Client: Which surface of the target does this binder cover? The target is a nucleotidyltransferase domain-containing protein from Thermoprotei, possibly just one domain of it.

Target: MSLRILEDRRKFEFHMLEPGERAQLIDLLRETLRTRGDVLAATVYGGFVKNQLFRDIDVAVFTGYTVPYARVEEYEDELSESLSRLVGIPVDVRVVDYAPPQFRVRALGGVVLIERVPALAARLRFKSQQEIGDIKAKIHRAVRA

Starting design, an 88-residue minibinder: DEEDEDSEEAYAMWAKFFKMFAEITKDKSVEEIEKAYQLLAKGEVDLEIFGGSKEMLKLYAELIDSDNYDDFMESFWDWFRDYIKEKQ

Folding the sequences together gives this model.
Amino acid sequence: MSLRILEDRRKFEFHMLEPGERAQLIDLLRETLRTRGDVLAATVYGGFVKNQLFRDIDVAVFTGYTVPYARVEEYEDELSESLSRLVGIPVDVRVVDYAPPQFRVRALGGVVLIERVPALAARLRFKSQQEIGDIKAKIHRAVRA
Amino acid sequence: DEEDEDSEEAYAMWAKFFKMFAEITKDKSVEEIEKAYQLLAKGEVDLEIFGGSKEMLKLYAELIDSDNYDDFMESFWDWFRDYIKEKQ
């Protein structure tokens, strides 16, 4: 399908959107994700929220472990395709349920799209920051042994 | 520029670590490799995980103390997901 060729070209292109256009895309993503009960928290992060120029829209999703580890990549691909078609710009969905805590801290610090439990993104970030500290302490101890 | 040169040094350290991880896991099952990754990610590390390599453990410690630790862990996670696909 010629759509895939067009999508590949857009992957290599930078996009620039005015703040109002970005807000409209964020609202569209929120509205679409609101209908998915499996999405307990979601954020937009990365270049889309930080930079004037960006290649794609990074979306982090927490499902509360309702998507099994073995199905995460399939889930990511399906949701990425769906959202990309909707917004007309490549969307890269990353499920953070099984991600390293360093990634969770970065990704869940973005603009919140969905939070089905009060302050869920912030709570997950806080726990992940504690995990990073514990990991570093363990590794430093192991090096000294 | 110096920023590019610093990035090249960091990427070289990451590539070295990935190569070492692949070498110590080359004859292991997918299940064993996934367990090794998860233990590393949790900080449950010892020489047994690293195949007795103190060099690999020290490199990992250097990477976790670096300014680009977050980028390293994201890159390792992406690389690992590809590595596992190659093993399946």

Consultant: It covers a hydrophobic patch at the target's Ala99, Pro100 and Phe103, the nearby charges of Glu73, Glu76, Arg94 and Arg106, and the C-terminal helix around Ile139. Every structure and outcome here is computed, not measured.

Client: The first trial is K42S/W77D. The binder's Lys42 grazes the target's Ile135 and Lys138, while Trp77 rests on target Arg94, Ala99, Pro100 and Phe103. Assume both are introduced. Is binding predicted to drop?

Consultant: Yes, sharply, and no reliable complex emerges. A small, charged aspartate probably cannot replace a broad ring on that hydrophobic patch, though the serine may contribute.

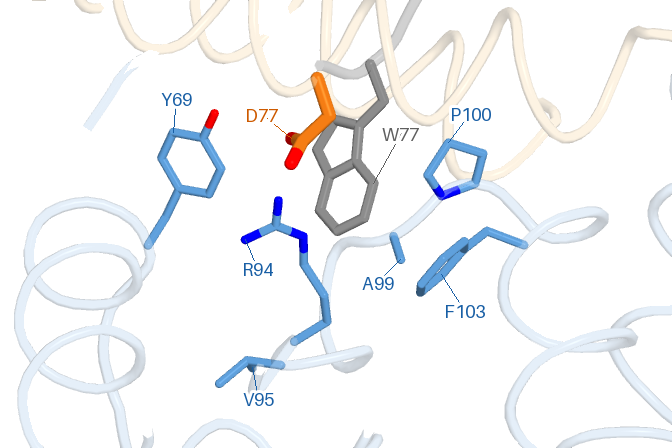
W77D beside target Arg94, Ala99, Pro100 and Phe103, with the old side chain gray, the new one orange and target residues blue. Here and below, any dashes link polar atoms that lie close in one sampled model; the text counts only contacts that most of the models share.

Client: Tell me what K42I/D70Q does to predicted affinity. Binder Lys42 has those same light contacts, and Asp70 just reaches the target's Gln102 and Arg106.

Consultant: It lowers it greatly, leaving no dependable pose. Such faint contacts hardly explain that, although both substitutions remove a charge near the target.

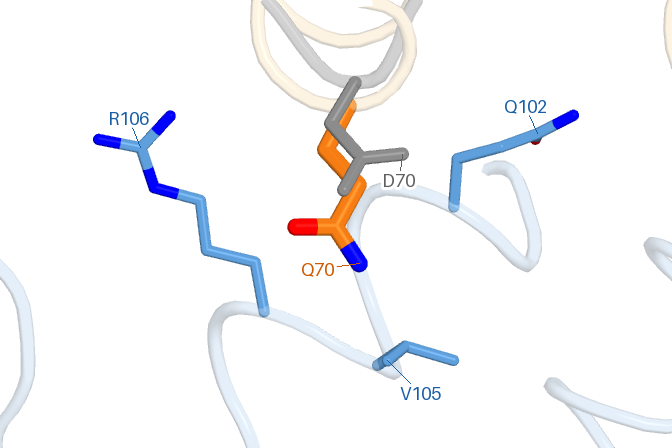
D70Q with target Gln102, Val105 and Arg106.

Client: I wonder whether I64A/Y69F makes a weaker binder. The binder's Ile64 lies against target Lys136 and Ile139; its Tyr69 hydrogen-bonds to target Gln102 and leans on that residue and Lys136.

Consultant: Not weaker; predicted to be much stronger, in fact. Ala64 only brushes its old partners, and Phe69 settles on the target's Ile135. Binder Lys42 gains a salt bridge to target Glu131, and binder Gln38 a hydrogen bond to the backbone of target Tyr98, while some hydrophobic contacts elsewhere lapse. Less bulk and a less polar ring may let the binder reseat, but neither substitution can be credited alone. This becomes the working design.

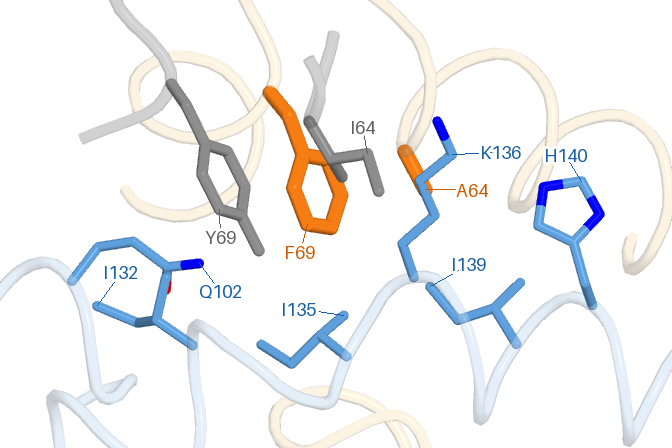
I64A/Y69F among target Gln102, Ile135, Lys136 and Ile139.

Client: Is M73N/W77Y harmful or helpful? Binder Met73 touches the target's Gln102, and Trp77 still covers its patch.

Consultant: Harmful, by the prediction. Asn73 contacts target Pro100 and Gln102. Tyr77 reaches target Tyr98, Ala99 and Pro100 but gives up Arg94 and Phe103, so the smaller ring may span the patch less well.

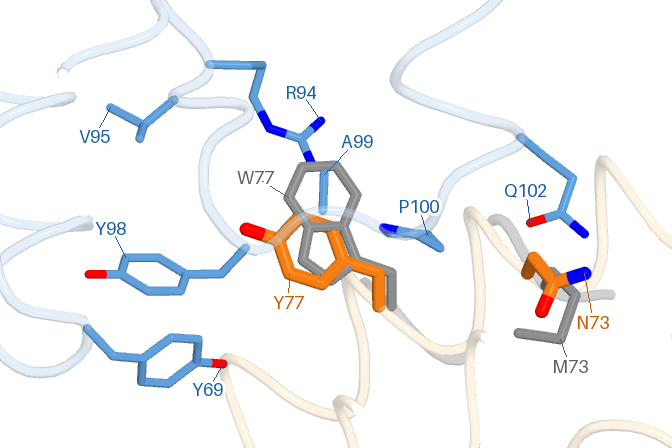
M73N/W77Y near target Tyr98, Ala99, Pro100 and Gln102.

Client: Assume K54I/W77V goes in. Besides Trp77, that replaces binder Lys54, which hydrogen-bonds to the backbone of target Val143 and Ala145. Is binding predicted to drop?

Consultant: Yes, steeply. Ile54 cannot make those bonds and merely skims Val143, while Val77 keeps only target Pro100. Binder Lys42's salt bridge goes too. Hydrophobic character without size seems insufficient at 77, though the losses at 54 may count as well.

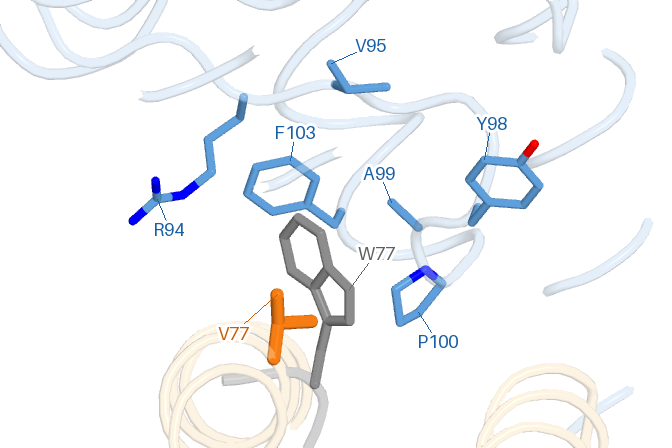
W77V facing target Ala99, Pro100 and Phe103.

Client: Tell me what Y37F/K58I does. Binder Tyr37 lightly touches target Tyr98 and Pro100, and binder Lys58 just meets target Val143.

Consultant: It leaves predicted affinity about unchanged. Phe37 sits more firmly on Pro100, and Ile58 remains marginal. Small gains and losses elsewhere may cancel. The working design stays as it is.

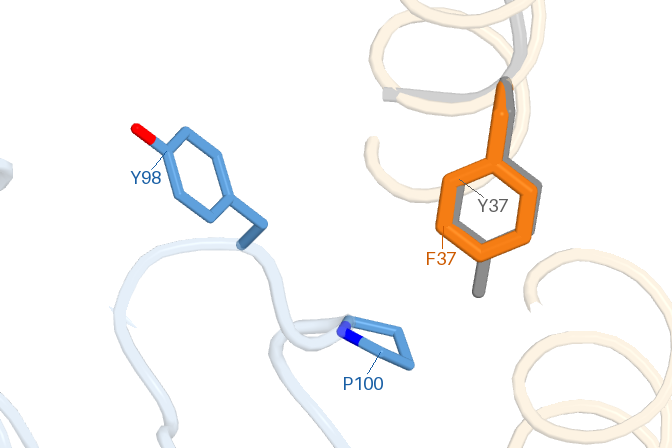
Y37F beside target Tyr98 and Pro100.

Client: Might E2N/M73Q weaken binding? The binder's Glu2 has no lasting target contact, and Met73 lies against target Gln102.

Consultant: No, the model has it binding more strongly. Asn2 stays clear of the target, Gln73 keeps the Gln102 contact, and binder Gln38 loses its hydrogen bond. An amide may suit that polar neighbor, provided it is long enough, but the contacts don't explain the gain. Both substitutions join the working design.

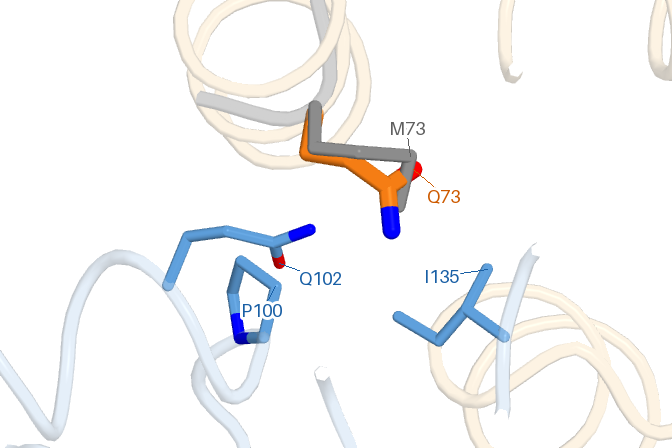
M73Q with target Pro100, Gln102 and Ile135.

Client: Is E34P/L39K harmful or helpful? Binder Glu34 rests on the target's Tyr69, while Leu39 makes no steady contact.

Consultant: Very harmful, the prediction says. Pro34 still meets that tyrosine, and Lys39 stays off the target. The cause may lie within the binder's second helix, since proline can disrupt a helix and lysine replaces hydrophobic packing poorly.

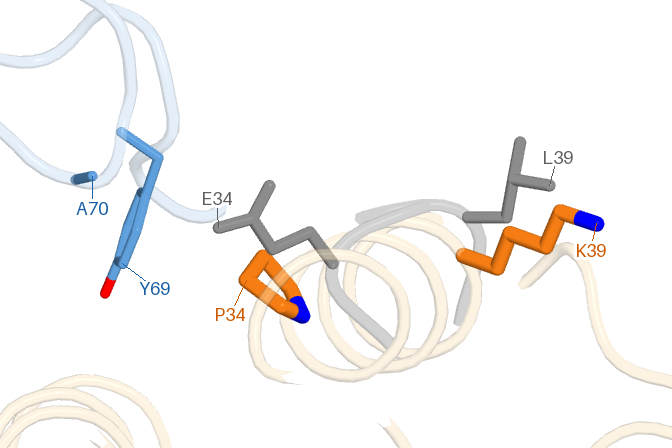
E34P/L39K, with target Tyr69 and Ala70.

Client: Assume K42S/W77D is introduced into the current working design. Binder Lys42 now pairs with target Glu131, and Trp77 covers target Ala99, Pro100 and Phe103. Is binding predicted to drop?

Consultant: Yes, heavily, again with no credible pose. The earlier gains apparently cannot offset removing both the salt bridge and the large ring.

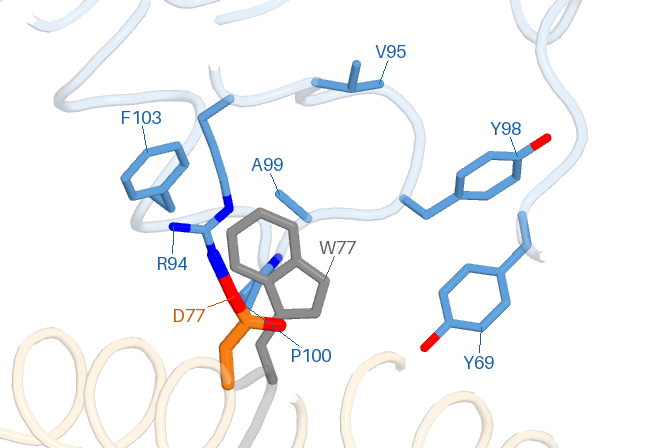
W77D at target Ala99, Pro100 and Phe103.

Client: Tell me what V45I/F69I does to affinity. Binder Val45 sits on target Ala142, and Phe69 on target Ile135.

Consultant: It lowers it, as modelled. Ile45 retains Ala142, but Ile69 loses steady contact with the target. The shorter, branched side chain probably cannot reach as the ring does.

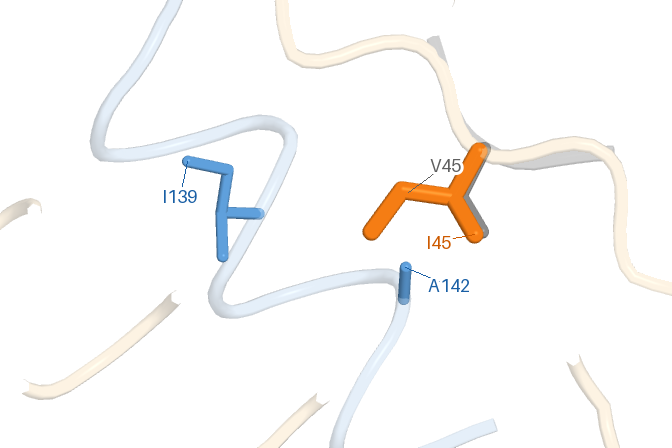
V45I near target Ile139 and Ala142.

Client: I wonder whether L57M/W77Y gives a weaker binder. Binder Leu57 skims target Ile139, Ala142 and Val143, and Trp77 holds its usual patch.

Consultant: Yes, weaker in the prediction, although Met57 nestles against Ala142 and Val143. Tyr77 again gains target Tyr98 and lacks Phe103. A decline with two different companion substitutions suggests that tyrosine is the poorer fit.

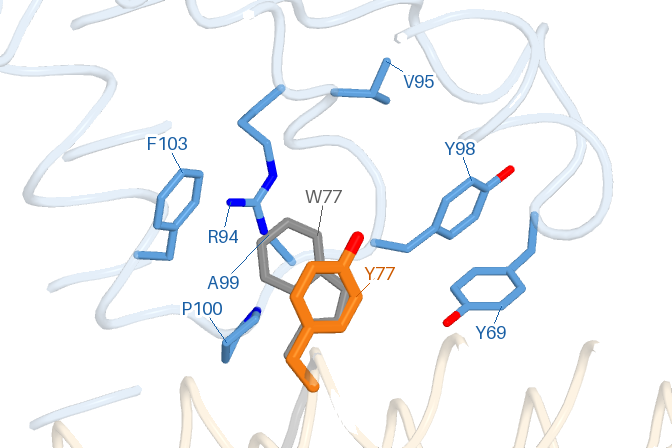
W77Y with target Tyr98, Ala99, Pro100 and Phe103.

Client: Is Q73F/D78L harmful or helpful? Binder Gln73 touches target Gln102, and Asp78 forms a salt bridge with target Arg94.

Consultant: Predicted to be very harmful. Phe73 adds target Ile135, but Leu78 scarcely reaches Arg94, and binder Lys42 parts from target Glu131. Extra hydrophobic contact seemingly does not repay the lost charge pairs.

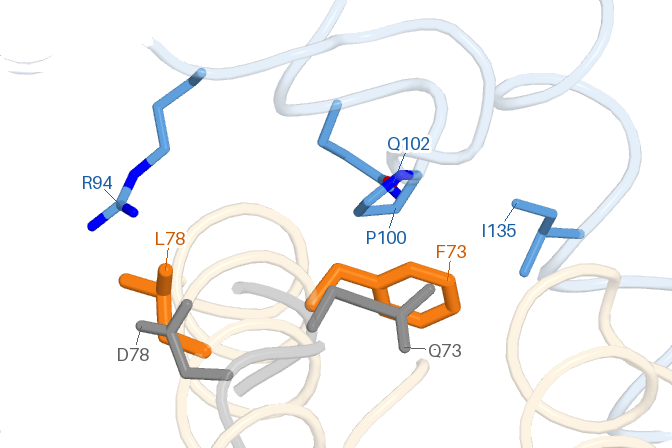
Q73F/D78L near target Arg94, Gln102 and Ile135.

Client: Assume D65Y/K85Y is made. Binder Asp65 hydrogen-bonds to target His140, and Lys85 pairs with target Glu73. Is binding predicted to drop?

Consultant: Yes, greatly, and the complex is no longer placed with confidence. Bulky, neutral rings probably cannot reproduce these polar pairings, though their shares of the loss are unclear.

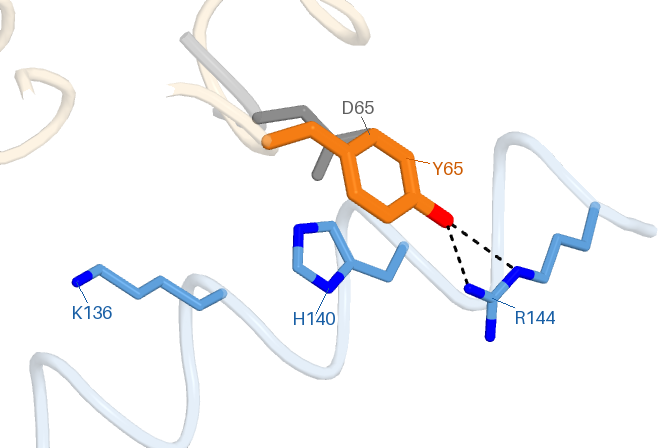
D65Y with target Lys136, His140 and Arg144.

Client: Tell me the effect of R81F/D82L. Binder Arg81 forms a salt bridge with target Glu76 but lies near the like-charged target Arg94. Asp82 has no stable contact.

Consultant: Expected affinity falls a long way, with no trustworthy pose. Any relief from repulsion may be outweighed by losing the bridge and putting hydrophobic groups beside a charged surface.

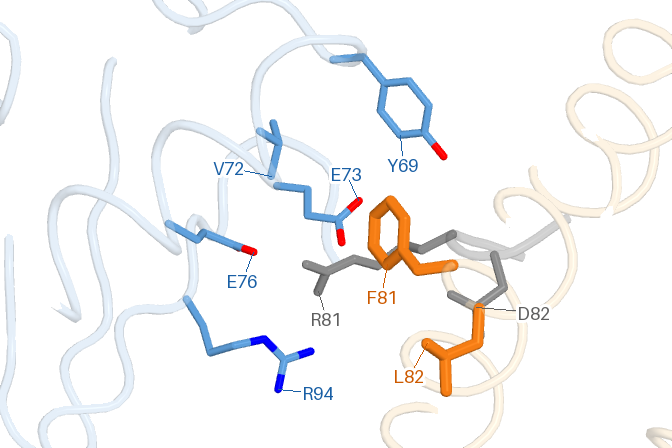
R81F/D82L near target Glu73, Glu76 and Arg94.

Client: Might E34M/V45I weaken the binder? Its Glu34 lies on target Tyr69, and Val45 on target Ala142.

Consultant: Not weaker, just about equivalent as computed, so it isn't kept. Met34 adds target Tyr98 and Ile45 holds Ala142, while binder Trp77 trades target Phe103 for Tyr98. That Phe103 contact alone therefore may not explain tryptophan's advantage. Isoleucine seems tolerable at 45, which points toward F69I as the cause of the earlier decline.

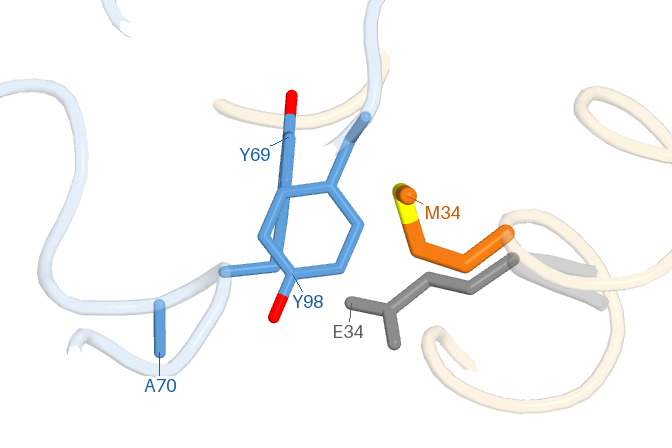
E34M beside target Tyr69, Ala70 and Tyr98.

Client: Is E34K/A64D harmful or helpful? Binder Glu34 contacts target Tyr69, and Ala64 brushes target Lys136 and Ile139.

Consultant: Severely harmful in the model, which finds no convincing pose. Aspartate may be costly to bury beside Ile139, though the charge reversal at 34 could also matter.

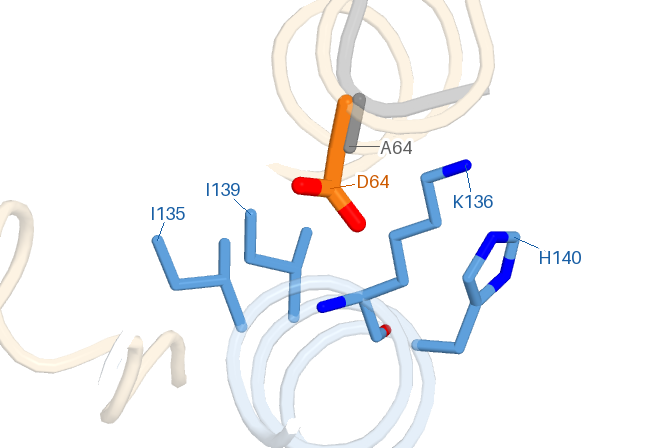
A64D laid onto the earlier design's pose, with target Ile135, Lys136, Ile139 and His140.

Client: Assume K58L/A64V is introduced. Binder Lys58 only skims target Val143, and Ala64 has those same light contacts. Is binding predicted to drop?

Consultant: Yes, markedly, despite closer packing. Leu58 meets Val143, and Val64 presses on target Ile135, Lys136 and Ile139, but binder Lys42 loses its salt bridge. That bridge is also absent with the original Ile64, so bulk here may shift the binder unfavorably.

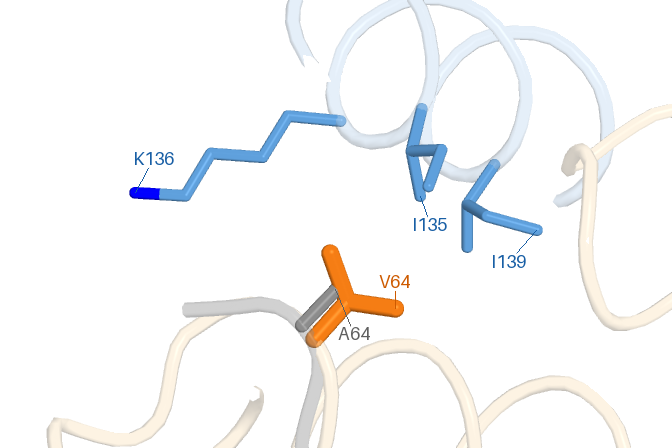
A64V against target Ile135, Lys136 and Ile139.

Client: Tell me what M13K/W77E does. Binder Met13 has no persistent target contact, and Trp77 covers target Ala99, Pro100 and Phe103.

Consultant: It lowers predicted affinity drastically, and no reliable pose remains. Like aspartate, glutamate likely suits the hydrophobic patch poorly. Lys13 might also unsettle the binder's fold.

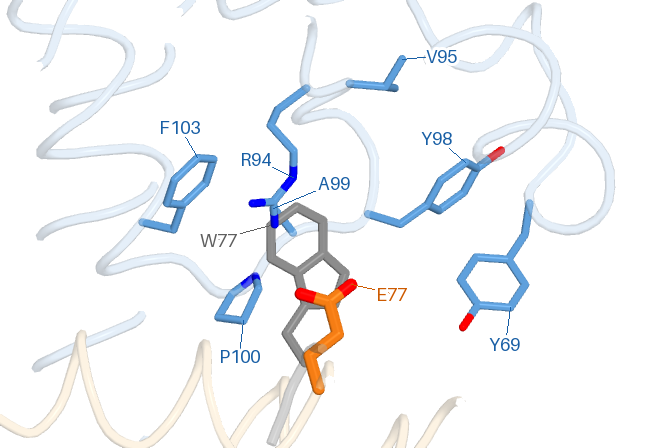
W77E facing target Ala99, Pro100 and Phe103.

Client: Which design comes out best overall?

Consultant: The one carrying E2N/I64A/Y69F/M73Q. It has a confidently modelled interface and is predicted to bind far better than the start.

Final design: DNEDEDSEEAYAMWAKFFKMFAEITKDKSVEEIEKAYQLLAKGEVDLEIFGGSKEMLKLYAELADSDNFDDFQESFWDWFRDYIKEKQ

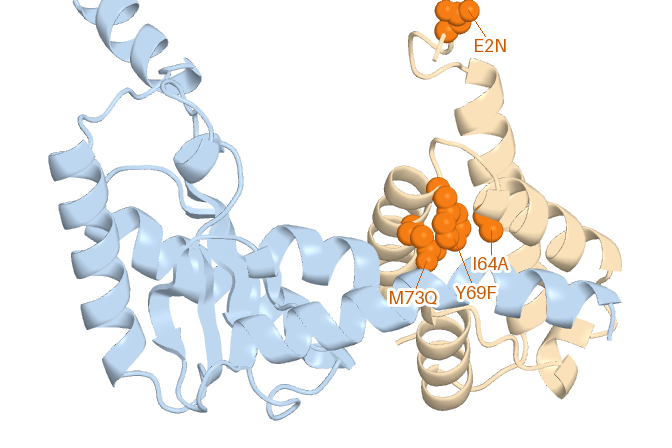
The whole final complex, with the target pale blue, the binder pale orange and side chains that differ from the start as orange spheres.

Client: So what does this target want from a binder?

Consultant: The predictions favor tryptophan at binder position 77, over the target's Ala99, Pro100 and Phe103. They favor phenylalanine at 69 against target Ile135, together with a small alanine at 64, and glutamine at 73 beside target Gln102. Binder Tyr60 on target Ile139, and Phe80 and Ile84 on target Tyr69, add further packing, though none is varied here.

Around these, the favored design matches charges: binder Lys42 with target Glu131, Glu44 with Lys138, Glu74 with Arg106, Asp78 with Arg94, Arg81 with Glu76 and Lys85 with Glu73. Binder Asp65 also hydrogen-bonds to target His140.

Since substitutions come in pairs, individual roles are inferred. Still, the predictions argue against smaller or acidic residues at 77, bulk or charge at 64, proline in the second helix, and trading salt bridges for hydrophobic side chains. Added contact alone does not reliably improve predicted binding.